Scientist: The target is a DnaJ domain-containing protein from Mycotypha africana: HLTDAGLEEINNSKAVKAMRDREKHKEAEEAGRLEKEDKVNSQITIWKAGKEKNLRALLSSLDMILWSDVQWKNVTMLDLIEARKCKITYMKAIAQVHPDKLPATATVDSVVSKRHLHDFNQAWDTFRAENSL

The starting design is a 93-residue minibinder: SEFEEDLDDIMDRMMDLFHQWFTSDNPEEKKELYKEIKEIMEDVEENRGFPFVEFEYDGDDGSDDSFYELKMMFVEFLEELLEIFEFEFEEED

The two are predicted to dock like this:
Amino acid sequence: HLTDAGLEEINNSKAVKAMRDREKHKEAEEAGRLEKEDKVNSQITIWKAGKEKNLRALLSSLDMILWSDVQWKNVTMLDLIEARKCKITYMKAIAQVHPDKLPATATVDSVVSKRHLHDFNQAWDTFRAENSL
Amino acid sequence: SEFEEDLDDIMDRMMDLFHQWFTSDNPEEKKELYKEIKEIMEDVEENRGFPFVEFEYDGDDGSDDSFYELKMMFVEFLEELLEIFEFEFEEED
């Protein structure tokens, strides 16, 4: 029969196993998060290819990379001919992808949001220079 | 019309302030820009009857569909800003 020292060894072993199981679950969650992040980054890279400094092209194709709960009304290149429409569409787009809109979402969505903001800033600077804004 | 010109100026100012807020790395600058944006939104709501209340379009005033479309786009932008700023729980001035 177990002694008090033997019972404590068994309880310590259960505690160690529980800690290891929790660590294993955390590692699996981290691996899944990194895989999702890699997929999203690849999608963004494909989406922006060839139009990195073309604000109208980025805006008119933004629906291809937005997450499912974003209410984005698709725009066409024709909708964006007028510079004022393009300017306000740009502001709506950065508002949609802003990190503060994502605090209820996963960490991956925050990283994706920051990358979208960077891509838009580059295209915005080019647009401003070309339109004397 | 006078309303159309006033709205255009307000839209440009709001968008410029928001963009400055978005690109700033300085927390104190962001706080001041947020305060300016909030003041403009309150002024627009109180003094112009726009944009957070349903707006009846009256084609008899000489407005064209292009201006109405820009106004509706601006209202949608302001709604997005409210979600970002969470006006009821905003930080102190």

Where do they meet?

Colleague: Binder helices 1 and 3 lie against a mostly helical site. The target offers nonpolar Ile88, Met91, Ile94, Ala95 and Leu117, bordered by basic Arg84, Lys85, Lys87, Lys92 and Lys101. All structures and binding effects here are computed, not measured. Each round makes substitutions in the template, the best binder so far, which changes only when a variant beats it.

Scientist: The first round is Glu69 to Val and Glu76 to Arg. These glutamates form salt bridges with target Lys85 and Lys92, respectively. Is the variant a stronger binder?

Colleague: No, it's predicted to be weaker, with no reliable pose. Removing one negative charge and reversing another probably suits those lysines poorly.

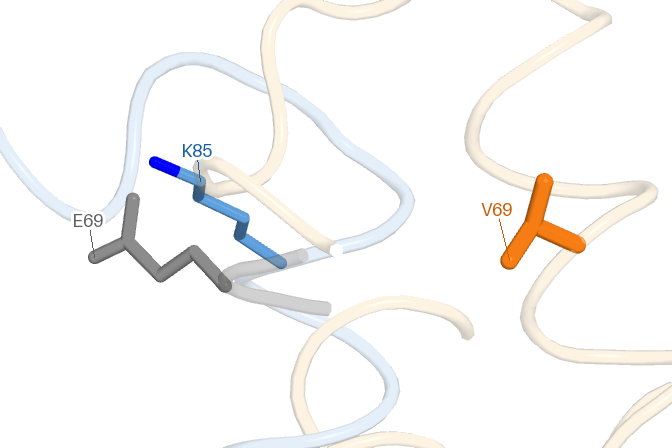
Glu69 to Val near target Lys85, overlaid on the earlier pose, with the old side chain gray, the new orange and target residues blue. Only one of the repeated predictions is pictured each time, with dashes for its possible hydrogen bonds; the text counts only contacts that most of the models share.

Scientist: Asp16 has no steady contact, and Phe74 grazes target Ile88. What happens with Asp16 to Glu and Phe74 to Tyr?

Colleague: Predicted binding gets weaker, and the pose is uncertain. The contacts don't explain why such mild changes hurt.

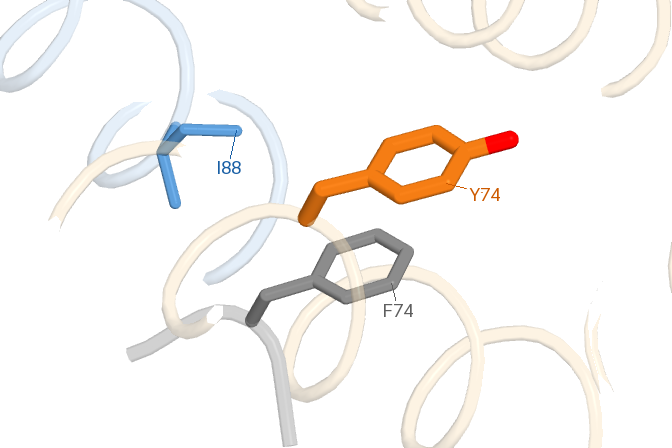
Phe74 to Tyr beside target Ile88.

Scientist: Asp12 and Thr23 only brush target Lys87 and Asn121, respectively. Do Asp12 to Phe and Thr23 to Glu make the binder stickier?

Colleague: No, less sticky in the prediction, with no dependable pose. Losing an acid near a lysine may contribute.

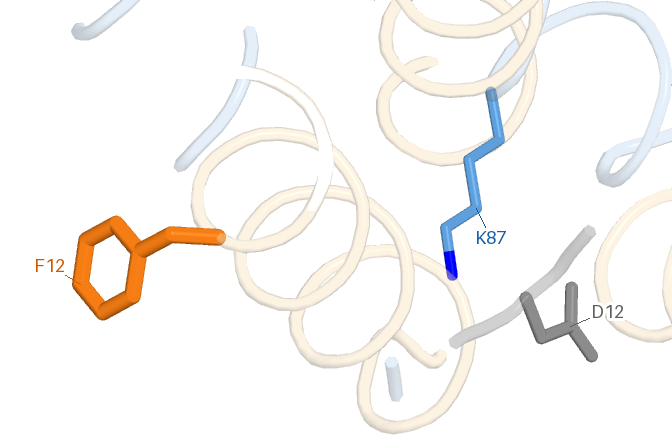
Asp12 to Phe near target Lys87, overlaid on the earlier pose.

Scientist: Next come Thr23 to Tyr, again by target Asn121, and Leu70 to Glu, where leucine rests against target Arg84 and Lys85. Is this a stronger binder?

Colleague: Yes, predicted to be far stronger, and it becomes the template. Tyr23 packs against target Leu117 and Asn121 and hydrogen-bonds to the Leu117 backbone. Glu70 keeps the packing and adds a salt bridge to Arg84, despite the target's acidic Glu82 nearby. Arg84 also gains a salt bridge from binder Asp12 and a backbone hydrogen bond with binder Asp8. Longer reach and complementary charge plausibly both help.

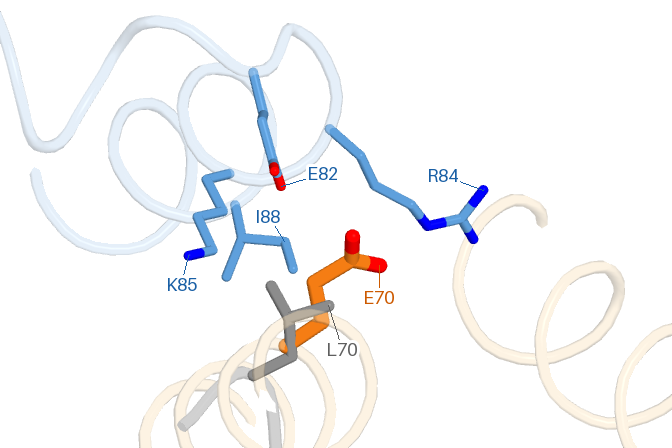
Leu70 to Glu among target Glu82, Arg84, Lys85 and Ile88.

Scientist: Asp8 has that bond to target Arg84, and Phe77 lies against target Met91 and Lys92. What happens with Asp8 to Glu and Phe77 to Val?

Colleague: Predicted binding gets much weaker. Glu8 bridges to target Arg84 and Lys87, and Val77 keeps its neighbors, but binder Asp16 loses a salt bridge to Lys87 and Phe18 leaves target Ile94 and Ala95. Valine may fill the space too poorly.

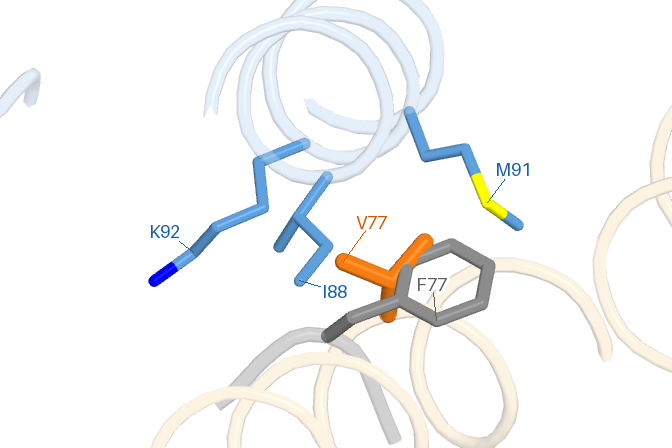
Phe77 to Val beside target Ile88, Met91 and Lys92.

Scientist: Phe22 nestles against target Ile94, His98 and Leu117, while Phe74 skims target Ile88. Do Phe22 to Pro and Phe74 to Trp make it stickier?

Colleague: No, it's predicted to be far less sticky, without a trustworthy pose. Proline may disrupt helix 1, and tryptophan may be too bulky.

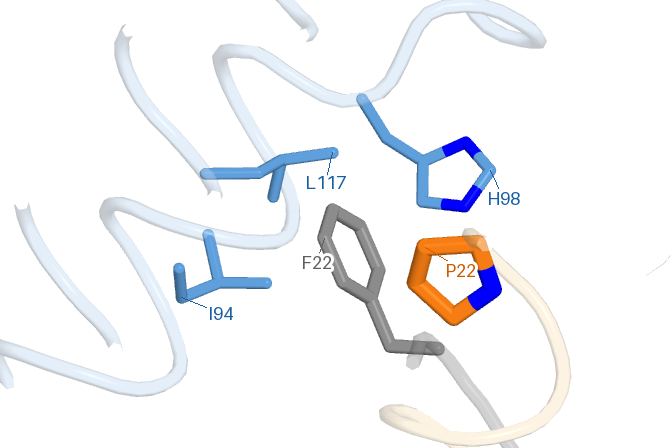
Phe22 to Pro beside target Ile94, His98 and Leu117.

Scientist: Phe18 covers target Ile94 and Ala95, next to Phe22's patch. Do Phe18 to Met and Phe22 to Arg give a stronger binder?

Colleague: No, a weaker one is predicted. Met18 keeps those contacts and adds target Met91, but Arg22 leaves its patch to hydrogen-bond with target Asn121. The pose shifts, and binder Asp8 and Asp12 lose their bonds to target Arg84. A charge probably fits that largely nonpolar patch badly.

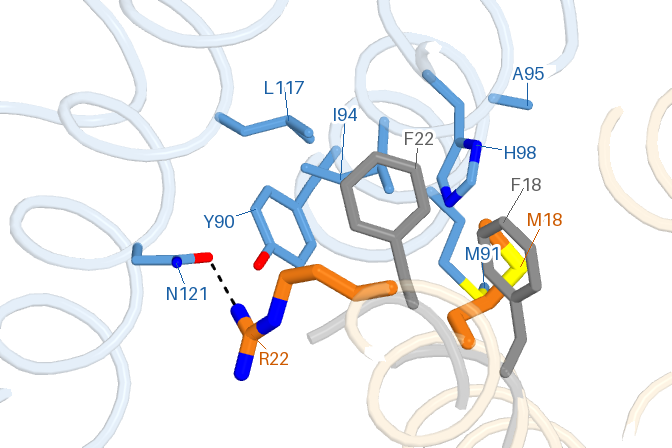
Phe18 to Met and Phe22 to Arg near target Met91, Ile94, Ala95, His98, Leu117 and Asn121.

Scientist: Ser66 hydrogen-bonds to target Glu82, and Met73 leans on target Lys85 and Ile88. What happens with Ser66 to Asp and Met73 to Glu?

Colleague: Predicted binding gets much weaker, and no convincing pose emerges. Asp66 could repel Glu82, though the substitutions aren't separated here.

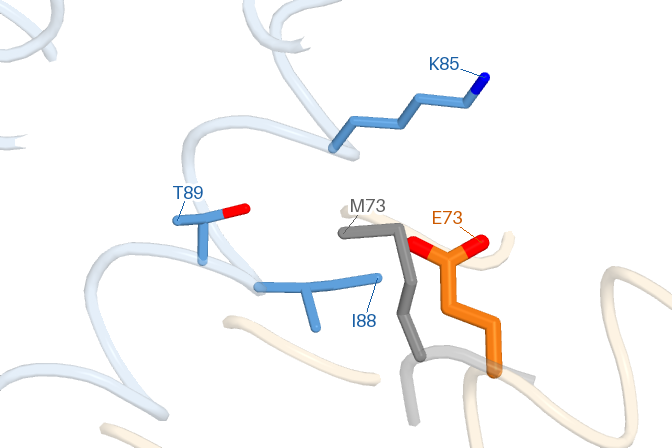
Met73 to Glu near target Lys85, Ile88 and Thr89, overlaid on the earlier pose.

Scientist: Take Phe18 to Arg, over target Ile94 and Ala95, with Glu80 to Asp, where glutamate bridges to target Lys101. Is that stickier?

Colleague: No, much less sticky by prediction, with the pose unresolved. Arginine would put charge on a nonpolar surface, and aspartate may fall short of the lysine.

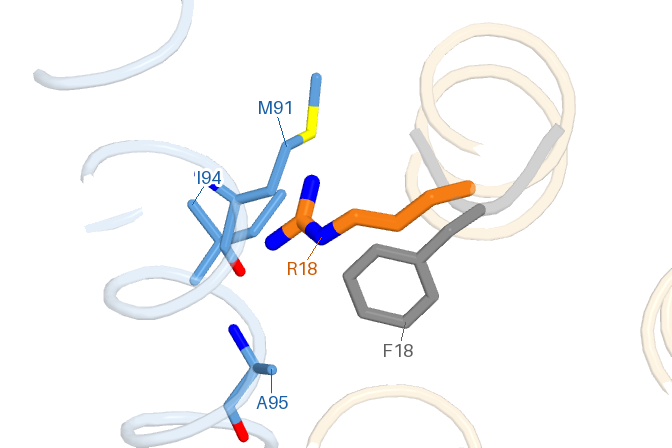
Phe18 to Arg near target Met91, Ile94 and Ala95, overlaid on the earlier pose.

Scientist: How about Phe18 to Leu on that same surface, with Glu69 to Asp at the salt bridge to target Lys85? Is it stronger?

Colleague: No, it's predicted to be far weaker. Leu18 touches target Met91 and Ile94 but misses Ala95, and Asp69 scarcely reaches Lys85. Binder Asp8 and Asp12 again lose their bonds to target Arg84. Reach seems to matter even when the chemistry is preserved.

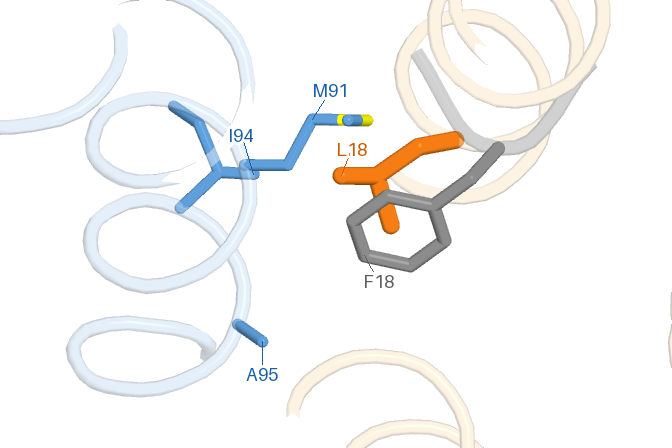
Phe18 to Leu beside target Met91, Ile94 and Ala95.

Scientist: Asp8 touches target Arg84 and bonds to its backbone, and Phe22 contacts target Ile94, His98 and Leu117. What happens with Asp8 to Tyr and Phe22 to Val?

Colleague: Predicted binding improves, making this the template. Tyr8 packs against Arg84 without the hydrogen bond, and Val22 keeps phenylalanine's partners, though binder Ile84 loses target His98. A compact nonpolar residue apparently suffices at 22, but the contacts don't show which substitution brings the gain.

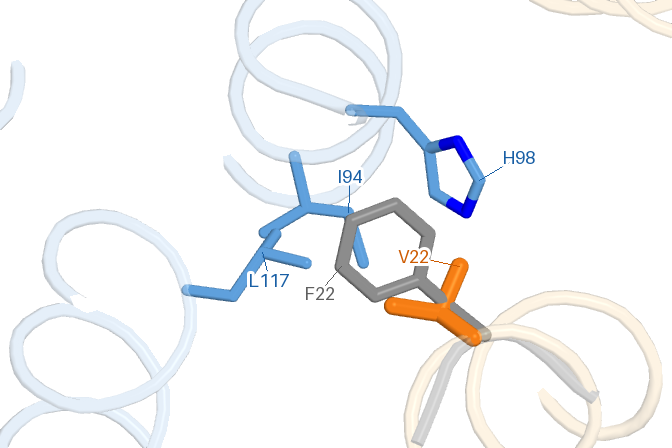
Phe22 to Val beside target Ile94, His98 and Leu117.

Scientist: Now Glu46 to Val, in helix 2 with no steady contact, and Met73 to Glu, against target Lys85 and Ile88. Is it stickier?

Colleague: No, about equally sticky in the prediction, so the template stays. Val46 makes no steady contact either. Glu73 still touches Ile88 and bridges to target Lys85 and Lys92, but binder Glu69 loses Lys85 and Ser66 loses target Glu82. Gains and losses may cancel. This also casts suspicion on Asp66 earlier, although the template has changed since.

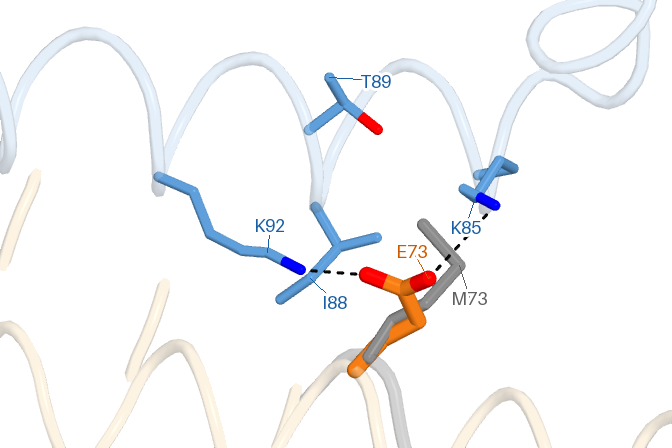
Met73 to Glu among target Lys85, Ile88, Thr89 and Lys92.

Scientist: Asp16 pairs with target Lys87. Does Asp16 to Asn, with Met73 to Trp at that Lys85 and Ile88 contact, give a stronger binder?

Colleague: No, it's predicted to be weaker. Asn16 trades the salt bridge for a hydrogen bond, and Trp73 retains only Ile88. Binder Ser66, Glu69 and Glu70 also lose contacts, so the large ring may unsettle helix 3.

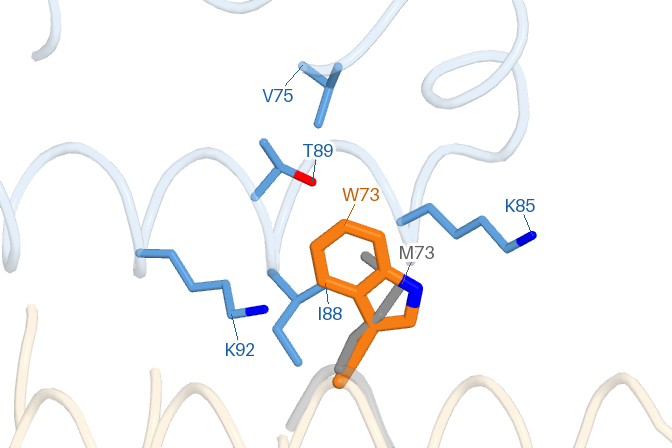
Met73 to Trp near target Lys85, Ile88, Thr89 and Lys92.

Scientist: Asp12 bridges to target Arg84 and Lys87, and Glu69 to target Lys85. What happens with Asp12 to Tyr and Glu69 to Tyr?

Colleague: Predicted binding gets much weaker, with no credible pose. Neutral rings probably can't replace those charge pairs.

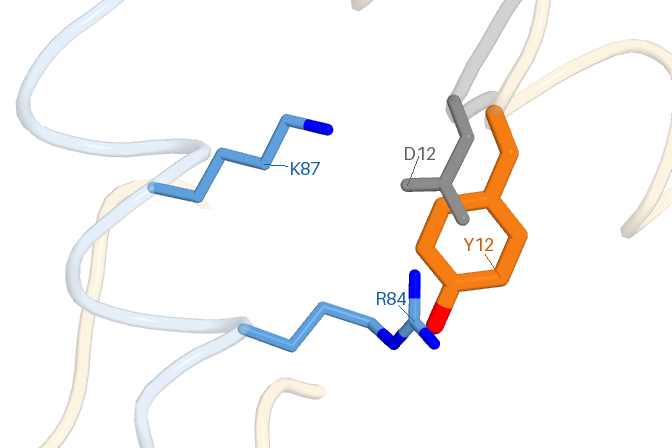
Asp12 to Tyr near target Arg84 and Lys87, overlaid on the earlier pose.

Scientist: Glu70 bridges to target Arg84 and touches Lys85 and Ile88, while binder Ile84 rests on target Ala95 and Lys101. Do Glu70 to Leu and Ile84 to Arg make it stickier?

Colleague: No, less sticky, as modelled. Leu70 touches Arg84 and Lys85 without a salt bridge, and binder Asp12 loses its bridge to that arginine. The binder's new arginine hydrogen-bonds to the Ala95 backbone, but binder Glu80 and Glu83 lose Lys101, perhaps because of the added positive charge.

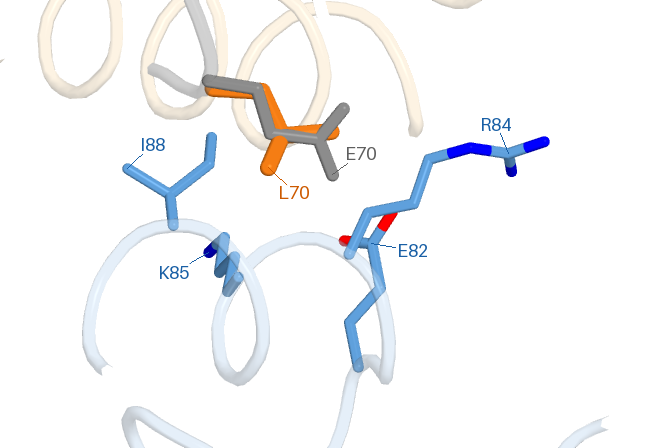
Glu70 to Leu among target Glu82, Arg84, Lys85 and Ile88.

Scientist: Consider Glu70 to Lys at that bridge to target Arg84, with Phe77 to Ile over target Met91 and Lys92. Is it stronger?

Colleague: No, it's predicted to be far weaker. Lys70 has no steady contact, and Ile77 touches target Ile88 instead. Binder Ser66 and Glu69 lose their partners too. The target's Arg84 and Lys85 probably repel the lysine.

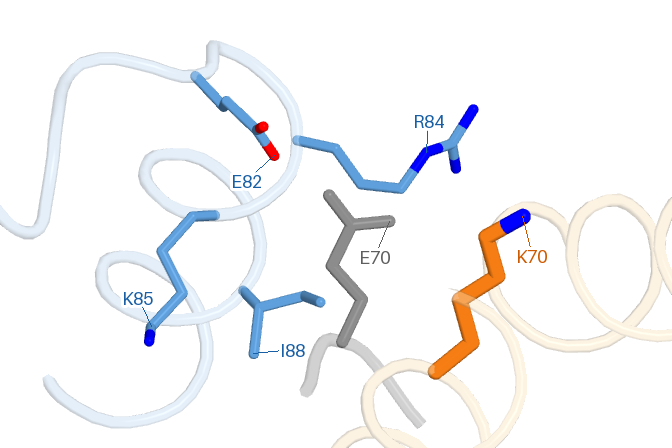
Glu70 to Lys near target Glu82, Arg84, Lys85 and Ile88.

Scientist: What happens with Asp12 to Ser, at the bridges to target Arg84 and Lys87, and Phe77 to Tyr, against target Met91 and Lys92?

Colleague: Predicted binding gets much weaker. Ser12 only grazes Lys87. Tyr77 keeps its partners, but binder Glu69 and Glu70 lose packing. The missing charge is a likely cause, though the added hydroxyl may contribute.

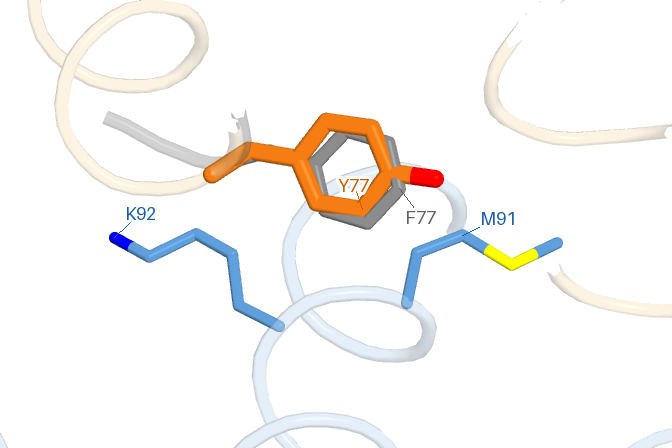
Phe77 to Tyr beside target Met91 and Lys92.

Scientist: Tyr8 lies against target Arg84, and Glu80 hydrogen-bonds to target Gln96 and bridges to Lys101. Do Tyr8 to Phe and Glu80 to Asn make it stickier?

Colleague: No, it's expected to be less sticky. Phe8 keeps the packing. Asn80 touches target Ala95 and hydrogen-bonds to Lys101 but loses Gln96, and binder Ser66 loses target Glu82. Giving up the salt bridge plausibly matters.

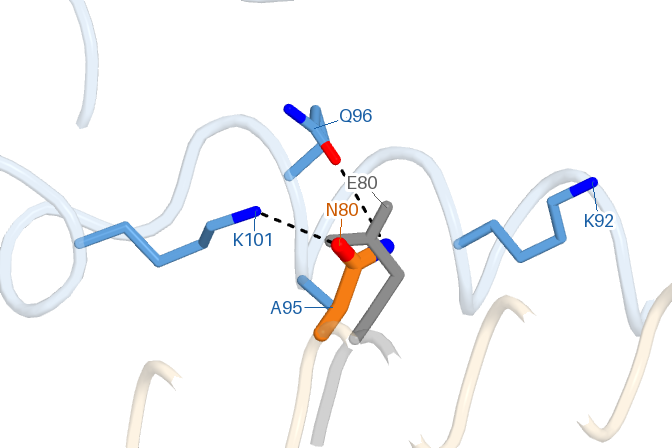
Glu80 to Asn among target Lys92, Ala95, Gln96 and Lys101.

Scientist: His19 hydrogen-bonds to target Tyr90 and packs against it, Met91 and Trp124. Tyr23 holds target Leu117 and Asn121. Do His19 to Val and Tyr23 to His give a stronger binder?

Colleague: No, the prediction is far weaker, with no reliable pose. Valine's side chain can't hydrogen-bond, and histidine may not reach the Leu117 backbone.

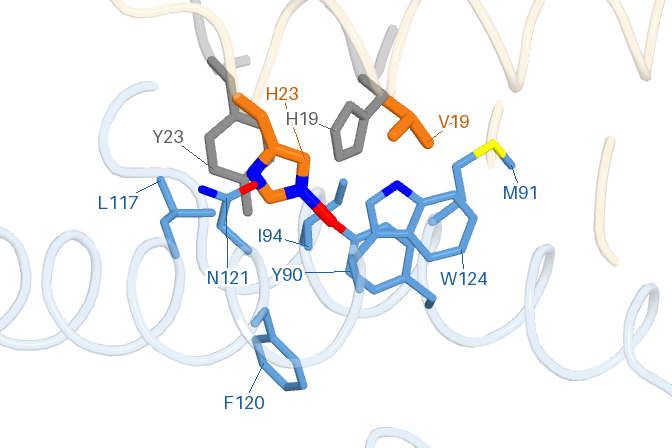
His19 to Val and Tyr23 to His near target Tyr90, Met91, Leu117, Asn121 and Trp124.

Scientist: Which design is best overall?

Colleague: The one carrying Asp8 to Tyr, Phe22 to Val, Thr23 to Tyr and Leu70 to Glu. It has a confidently modelled interface and is predicted to bind far better than the start: SEFEEDLYDIMDRMMDLFHQWVYSDNPEEKKELYKEIKEIMEDVEENRGFPFVEFEYDGDDGSDDSFYEEKMMFVEFLEELLEIFEFEFEEED

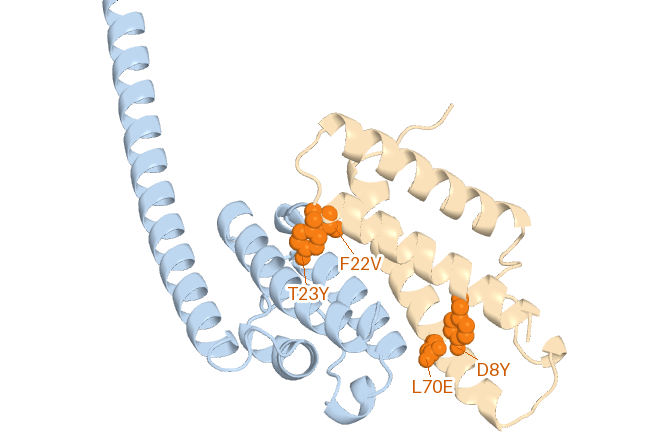
The final complex, with the target pale blue, the binder pale orange and side chains that differ from the start as orange spheres.

Scientist: So what does this target want?

Colleague: The predictions favor a nonpolar center bordered by acids, though paired substitutions leave individual credit uncertain. On the binder, Met15, Phe18, Val22, Met73 and Phe77 cover the target's surface from Ile88 to Leu117, with phenylalanine favored at 18 and 77 and glutamate apparently tolerated at 73. Binder His19 and Tyr23 combine ring packing with hydrogen bonds, and Tyr8 lies against target Arg84. Binder Asp12, Asp16, Glu69, Glu70, Glu76, Glu80 and Glu83 meet the target's basic rim.

The predictions argue against neutralizing or reversing those acids, or shortening Glu69 and Glu80. They also disfavor arginine at binder positions 18, 22 and 84, proline at 22, tryptophan at 73 and 74, and probably an acid at 66, facing target Glu82.